Engineer: A loop phenylalanine sits amid the binding site on our target, a GLPGLI family protein from Chryseobacterium.

The target sequence is: MKNFTLIPVLILNSFLYSQQKIEIRIKRIIEFEKSYVFKFKNLKTRKVDYFFSYKKDTCDSGAKICKGKKYVIVMSEFTIPHQNDGNTYLMQIDDFTLPSDYKLYYSDNVKGLYVCK

The starting 69-residue minibinder is: MPKIRAAYILLTPNGERLALVLVTEENELLIYPVDSEEEAERIAREYGFDPEYFLYGPNGPKKRKRPAQ

Predicted starting complex, target first:
Amino acid sequence: MKNFTLIPVLILNSFLYSQQKIEIRIKRIIEFEKSYVFKFKNLKTRKVDYFFSYKKDTCDSGAKICKGKKYVIVMSEFTIPHQNDGNTYLMQIDDFTLPSDYKLYYSDNVKGLYVCK
Amino acid sequence: MPKIRAAYILLTPNGERLALVLVTEENELLIYPVDSEEEAERIAREYGFDPEYFLYGPNGPKKRKRPAQ
Repeated sequence: MKNFTLIPVLILNSFLYSQQKIEIRIKRIIEFEKSYVFKFKNLKTRKVDYFFSYKKDTCDSGAKICKGKKYVIVMSEFTIPHQNDGNTYLMQIDDFTLPSDYKLYYSDNVKGLYVCK
Repeated sequence: MPKIRAAYILLTPNGERLALVLVTEENELLIYPVDSEEEAERIAREYGFDPEYFLYGPNGPKKRKRPAQ
């Protein structure tokens, strides 16, 4: 006979998955006038990319980011509206120009040189 | 001063600022850290733009409704 206990929990899993905690290793820290730019390796995908923080942002407490160390960072890819318009864009923040074939991320839990608790 | 064709103010999900982005006619994205929305609007208007606001979310930036004033 039939019977399912089904709980069609239509979970917003796609929404939760977009808020990603990513384990990374810091490869390089580059200081500019108003920002820091961090070259990092994603330890699961092995990809190397960049994220940035603003120097004026502060945390009450956190772990200092040092070259070669591992951290868990909450980050998302930085994009602009209508980026899929067929154009190739050269991204620049402060005096940093993002190299080709790399992505730029922003982070919710990094302020200045610190991973905020 | 580079020739600008678009200006965006990109906000974090909680409505705080993230960046002013100016798009040049040479397809450069100039990302400016800003201290406030007022600073971002002032800079965009100096380039002659009434900037569009976008709120970052899990699927990238989405246009923010204009606040009622």

How do they meet?

Analyst: That residue is target Phe78, which binder Leu10, Val21 and Ile31 touch. The binder's third strand pairs with the backbone of target Leu90 and Gln92. All structures and binding effects here are computed, not measured.

Engineer: Each design modifies the best binder so far, the reference. What does Gly48Asn do?

Analyst: Predicted affinity holds level. Neither residue at this loop position makes a lasting target contact. Only a gain changes the reference, so the start stays.

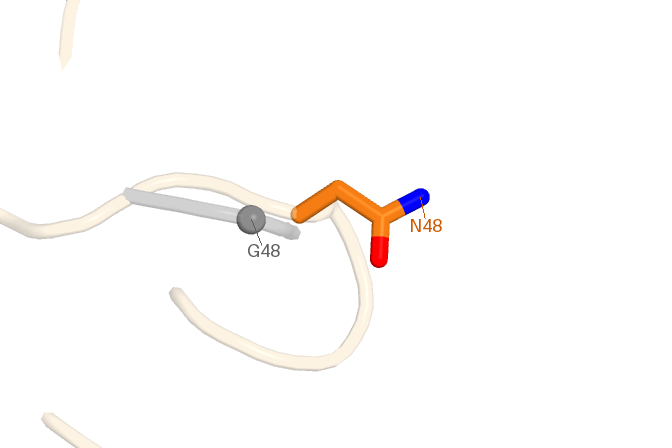
Gly48Asn is shown with the old side chain gray and the new orange; target residues, blue in close-ups, are too distant to appear. In every panel, a dashed line is a polar contact in that particular model; the text counts only contacts that most of the models share.

Engineer: And Asn27Gly with Asn59Tyr?

Analyst: The modelled interaction is about as strong, though the pose shifts. Gly27 loses packing against target Asn87 and Tyr89 but keeps the backbone hydrogen bond to Leu90, which needs no side chain. Binder position 59 stays out of contact.

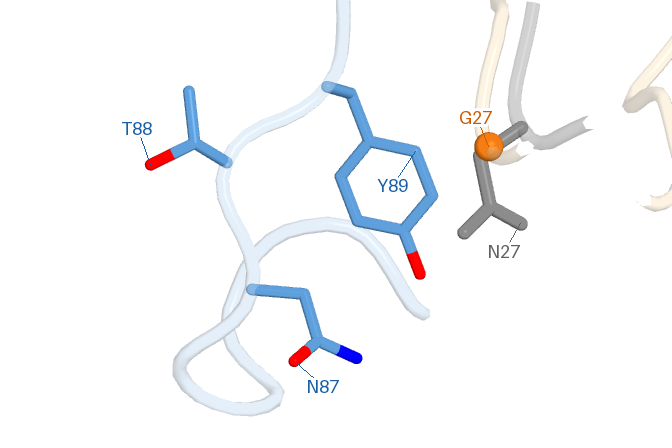
Asn27Gly appears beside target Asn87, Thr88 and Tyr89.

Engineer: What about Ile31Gln?

Analyst: Predicted affinity falls sharply, and no reliable pose emerges. Ile31, in the third strand, lies against target Phe78, Gln92 and Ile93, so a polar amide probably suits this largely greasy patch poorly.

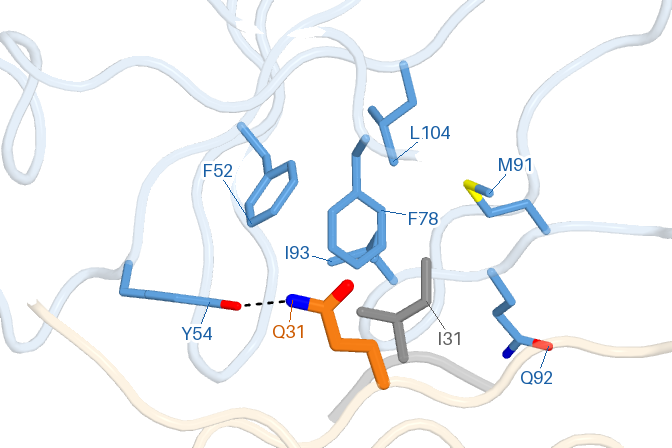
Ile31Gln is shown among target residues including Phe78, Met91, Gln92 and Ile93.

Engineer: How does Glu28Asp fare?

Analyst: It makes little difference to predicted affinity. Either acid only grazes target Leu90, so shortening it probably sacrifices little.

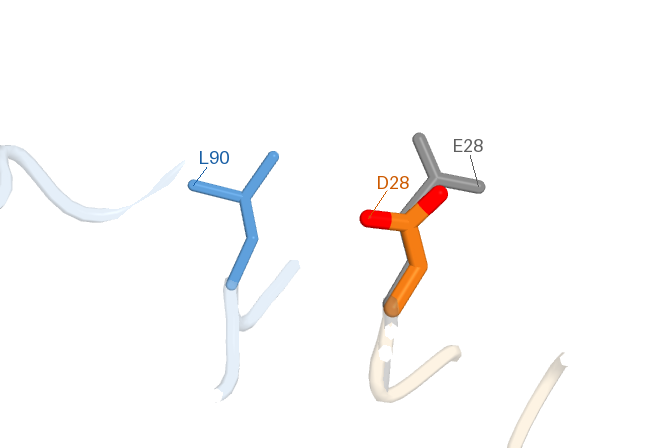
Glu28Asp appears beside target Leu90.

Engineer: What if Tyr8Met, Leu29Phe and Pro33Val come together?

Analyst: The modelled interaction gets much weaker, with no dependable pose. In the reference, Tyr8 meets target Pro81, Leu29 meets target Ile80, Tyr89 and Met91, and Pro33 meets target Lys34 and Tyr54. Disturbing any of these could be responsible.

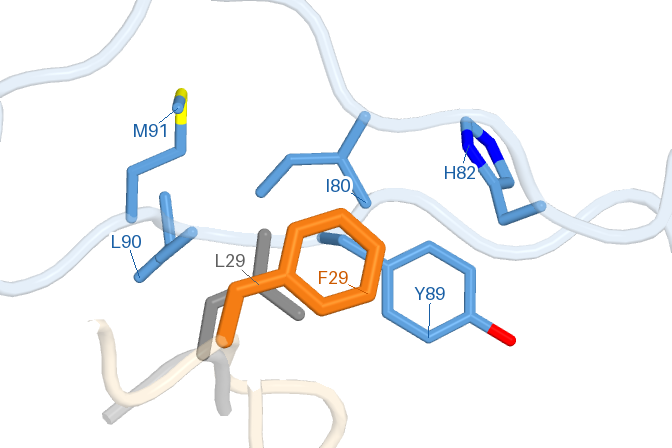
Leu29Phe is shown with target Ile80, His82, Tyr89, Leu90 and Met91.

Engineer: And Tyr8Asn, Glu28Ser and Leu30Ile?

Analyst: Predicted affinity falls. Asn8 loses target Pro81, Ile30 only brushes target Gln92, and position 28 remains marginal. Aromatic rings stack well on proline, so losing tyrosine may matter, but it isn't isolated.

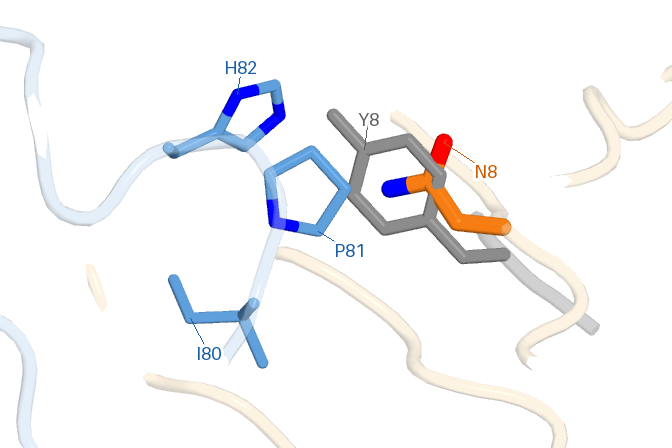
Tyr8Asn appears beside target Ile80, Pro81 and His82.

Engineer: What happens with Leu29Lys and Tyr56Phe?

Analyst: The modelled interaction weakens, and the pose moves. Lys29 loses target Ile80 and Met91 and the backbone bond to Gln92, plausibly because charge disfavors that hydrophobic surface. Phe56 also lacks the hydroxyl for bonding to target Thr79's backbone.

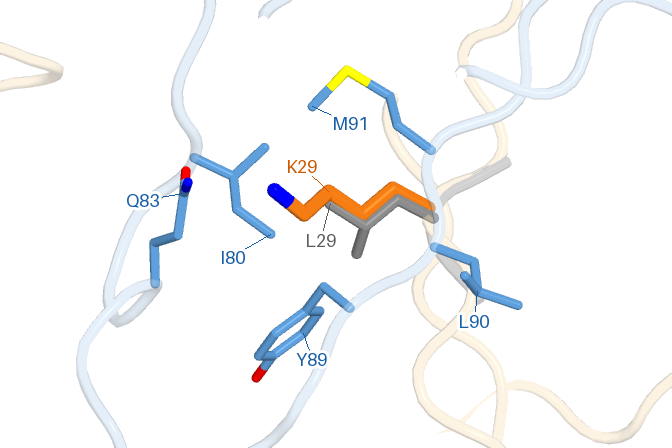
Leu29Lys is shown with target Ile80, Gln83, Tyr89, Leu90 and Met91.

Engineer: How about Asn14Asp, Gly48Asn and Lys63Arg?

Analyst: Predicted affinity rises, and this design replaces the start as the reference. None of these loop residues steadily touches the target, so their contacts don't explain it. Elsewhere, binder Ile31 gains packing against target Met91 and a backbone bond to Asp94, extending the strand pairing.

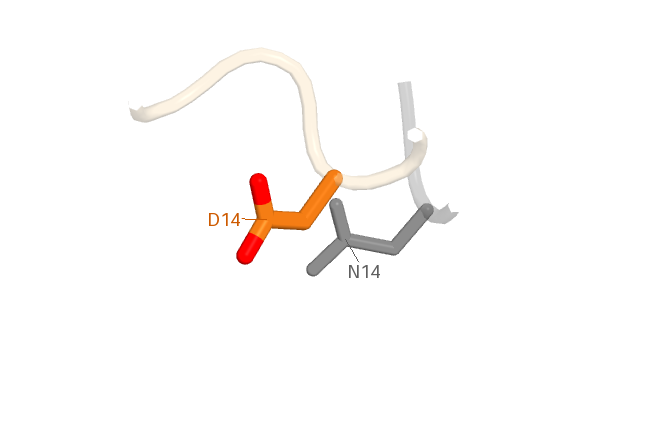
Asn14Asp is shown with no target residue near enough to draw.

Engineer: What do Glu16Tyr and Asp35Glu do?

Analyst: They weaken the modelled interaction. Tyr16 only skims target Lys111, while the longer Glu35 moves its salt bridge from target Lys34 to Lys56. Binder Ile31 loses its newly gained contacts, which may contribute.

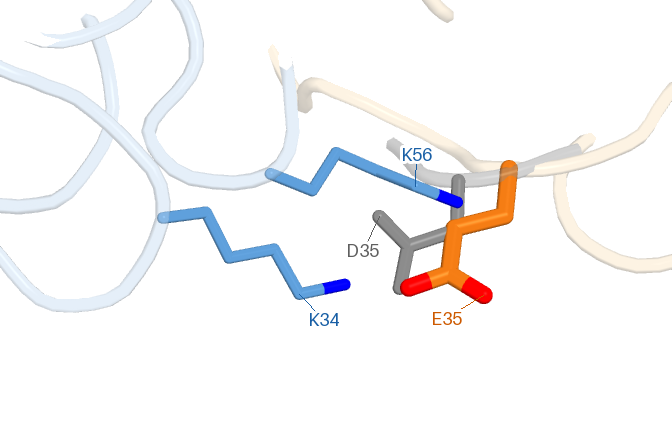
Asp35Glu appears with target Lys34 and Lys56.

Engineer: And Val34Ser alone?

Analyst: The modelled interaction gets stronger, making this the reference. Valine grazes target Tyr54 and Lys56, and serine grazes target Lys34 and Tyr54. Such faint loop contacts leave the gain unexplained.

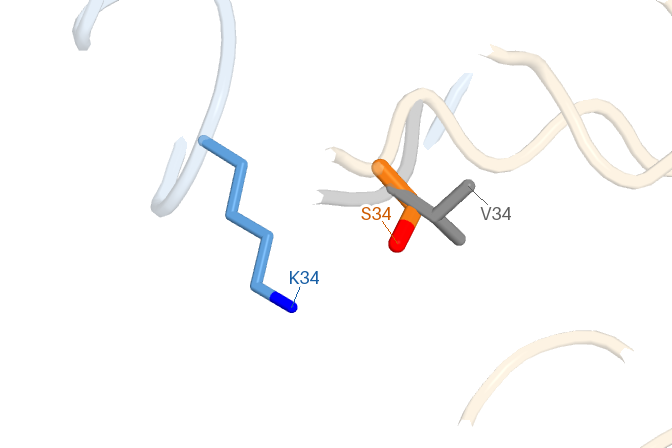
Binder Val34Ser appears beside target Lys34.

Engineer: What about Ile9Val, Ala19Val and Asn27Leu?

Analyst: Predicted affinity is essentially unchanged, so the reference stays. Val9 makes no lasting contact, Val19 still meets target Phe78, and Leu27 preserves asparagine's packing and backbone bond.

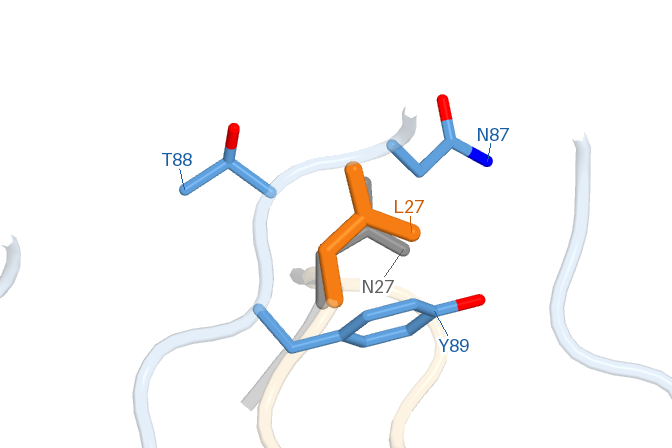
Asn27Leu is shown with target Asn87, Thr88 and Tyr89.

Engineer: How does Ile9Leu with Ser34Val fare?

Analyst: Predicted affinity rises, giving a new reference. Since valine returns, only Leu9 distinguishes this design from the reference before Val34Ser, so it appears responsible. It sits in the first strand without steady target contact, suggesting an indirect effect. Binder Thr12, Pro13 and Asp14 now engage target Tyr106, while binder Phe54 and Tyr56 lose packing.

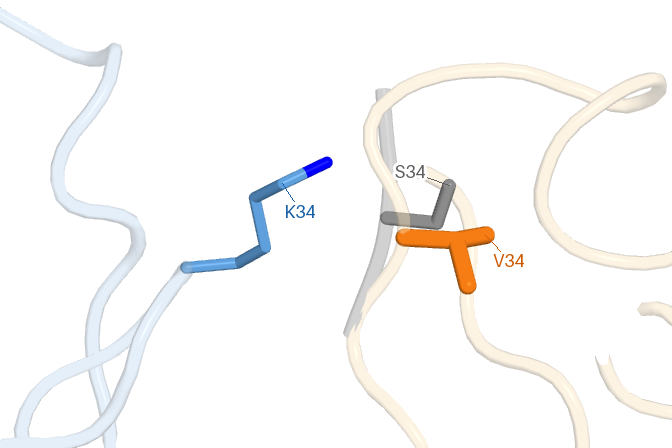
Binder Ser34Val appears beside target Lys34.

Engineer: And Ala19Val by itself?

Analyst: The modelled interaction gets weaker. Both second-strand residues touch target Phe78, so contacts offer no explanation. Valine is tolerated alongside Ile9Val and Asn27Leu, so room for its bulk may depend on the surrounding residues.

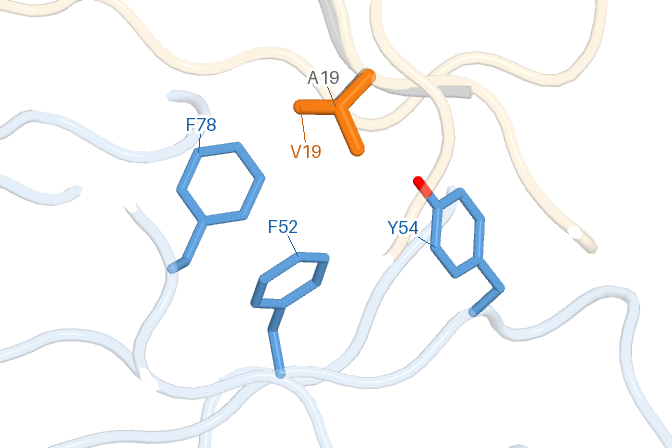
Ala19Val is shown with target Phe52, Tyr54 and Phe78.

Engineer: What comes of Leu10Ile and Leu29Tyr?

Analyst: Predicted affinity stays about level, and neither is kept. Ile10 trades target Ile80 for Phe78 and Pro81. Tyr29 retains leucine's contacts and adds a hydrogen bond to target His82, so an aromatic ring can fit here.

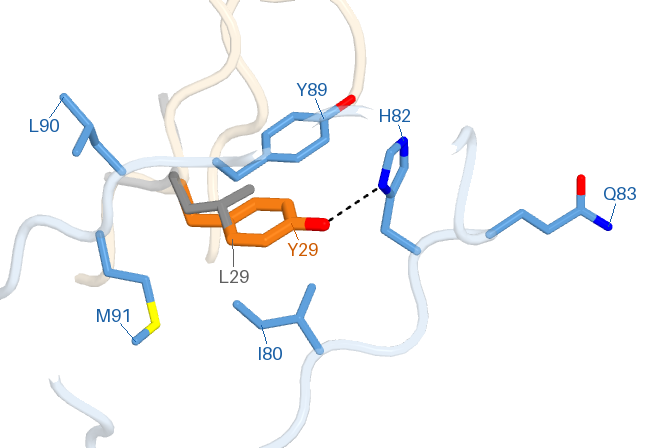
Leu29Tyr appears among target residues including Ile80, His82, Tyr89 and Met91.

Engineer: And Val21Ile with Pro33Glu?

Analyst: Predicted affinity falls steeply, leaving no trustworthy pose. In the reference, Val21 touches target Phe78 and Ile80, while Pro33 nestles among target Ser35, Phe52, Tyr54 and Ile93. Burying a charge there is probably costly, though Ile21 might also crowd its neighbors.

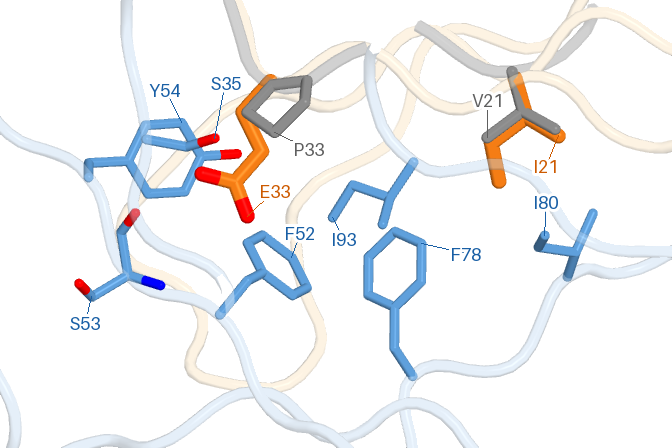
Pro33Glu and Val21Ile are laid onto the earlier design's pose, near target residues including Phe52, Tyr54, Phe78 and Ile93.

Engineer: What about Ala6Gln and Asp35Ala?

Analyst: The modelled interaction becomes far weaker. Ala35 gives up packing against target Lys34 and Lys56 and the salt bridge to Lys34. That is a plausible cause, although Gln6, without steady target contact, could disturb the binder's first strand.

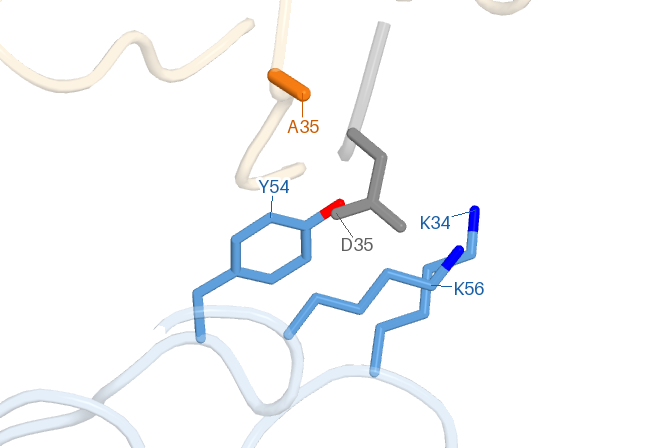
Asp35Ala is shown with target Lys34, Tyr54 and Lys56.

Engineer: How do Arg17Lys and Val23Met fare?

Analyst: Predicted affinity falls. Lys17 keeps the salt bridge to target Asp57, and Met23 gains packing against target Tyr89. The cost may lie elsewhere, as binder Tyr32 loses target Asp94 and binder Pro33 loses target Ser35.

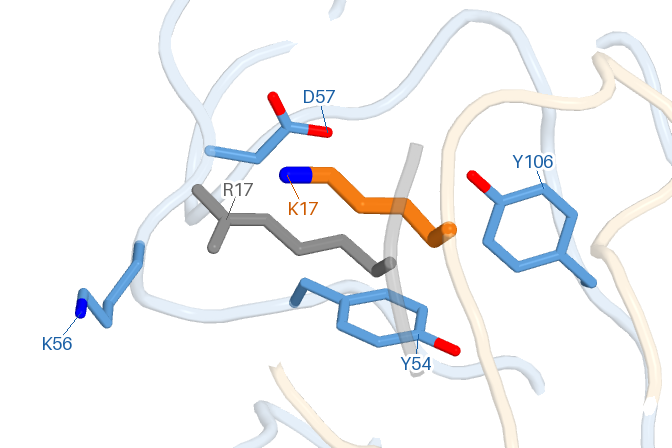
Arg17Lys appears with target Tyr54, Lys56, Asp57 and Tyr106.

Engineer: What does Tyr8Ser with Leu30Pro do?

Analyst: It brings a large fall in predicted affinity, and no convincing pose forms. In the reference, Tyr8 rests against target Pro81 and hydrogen bonds to His82, which serine is probably too short to do. Leu30 touches target Gln92 from the middle of the pairing strand, where proline, rigid and lacking a backbone NH, could distort the sheet. Either replacement might account for the loss.

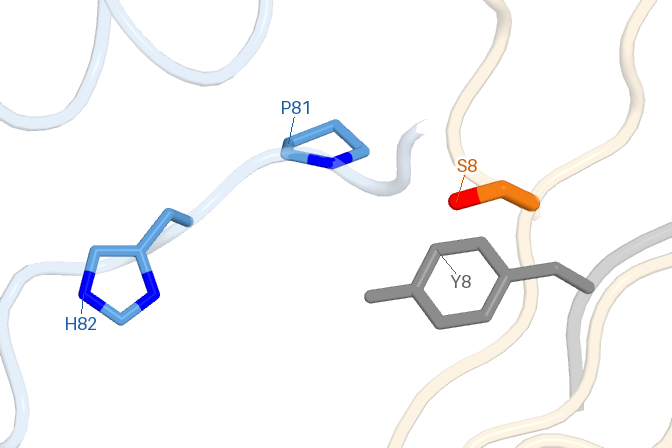
Tyr8Ser is shown beside target Pro81 and His82.

Engineer: And Pro13Ile with Arg17Lys?

Analyst: This pair weakens the modelled interaction. Binder Lys17 again keeps its salt bridge, but Ile13 meets target Tyr17 instead of Tyr106, and binder Asp14 loses Tyr106 too. Releasing that loop may matter, though neither replacement is tested alone.

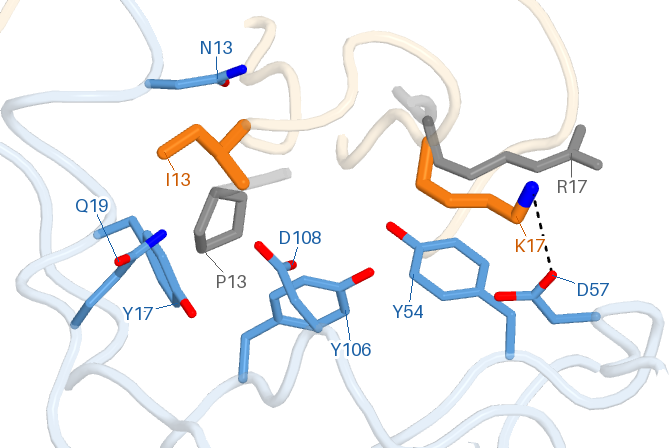
Pro13Ile and Arg17Lys appear with the old binder laid onto the new pose, near target residues including Tyr17, Tyr54, Asp57 and Tyr106.

Engineer: Which design comes out best overall?

Analyst: The one made by Ile9Leu with Ser34Val. It differs from the start by Ile9Leu, Asn14Asp, Gly48Asn and Lys63Arg, its predicted affinity is far higher, and its interface is modelled with confidence.

Its sequence is: MPKIRAAYLLLTPDGERLALVLVTEENELLIYPVDSEEEAERIAREYNFDPEYFLYGPNGPKRRKRPAQ

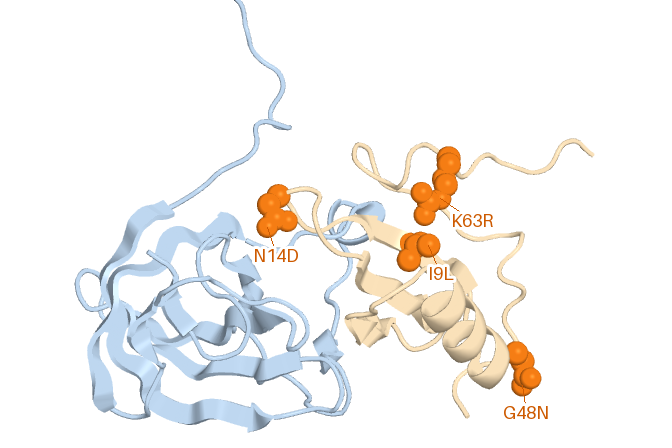
The whole final complex is shown with the target pale blue, the binder pale orange and the side chains that differ from the start as orange spheres.

Engineer: So what does this target want from a binder?

Analyst: The predictions favor a strand that pairs with the backbone of target Leu90, Gln92 and Asp94 and lays nonpolar side chains alongside. Binder Ile31 covers target Phe78, Met91 and Ile93, leucine or tyrosine at position 29 covers target Ile80 and Tyr89, and Pro33 fits against target Phe52 and Tyr54. Compact Ala19 and Val21 on the binder's second strand complete the packing around target Phe78.

At the rim, the favored design has Tyr8 against target Pro81 and His82, Asp35 bridging to target Lys34, Arg17 bridging to target Asp57, and the Pro13 loop on target Tyr106. Binder positions 27 and 28 tolerate change, and residues out of contact, such as Leu9, appear able to help indirectly.

The predictions argue most directly against polar glutamine at position 31 and, in the best design, extra bulk at 19. They also disfavor charge at 29 or 33, proline at 30, and giving up Tyr8, Arg17 or Asp35, though those warnings rest on designs with several replacements at once.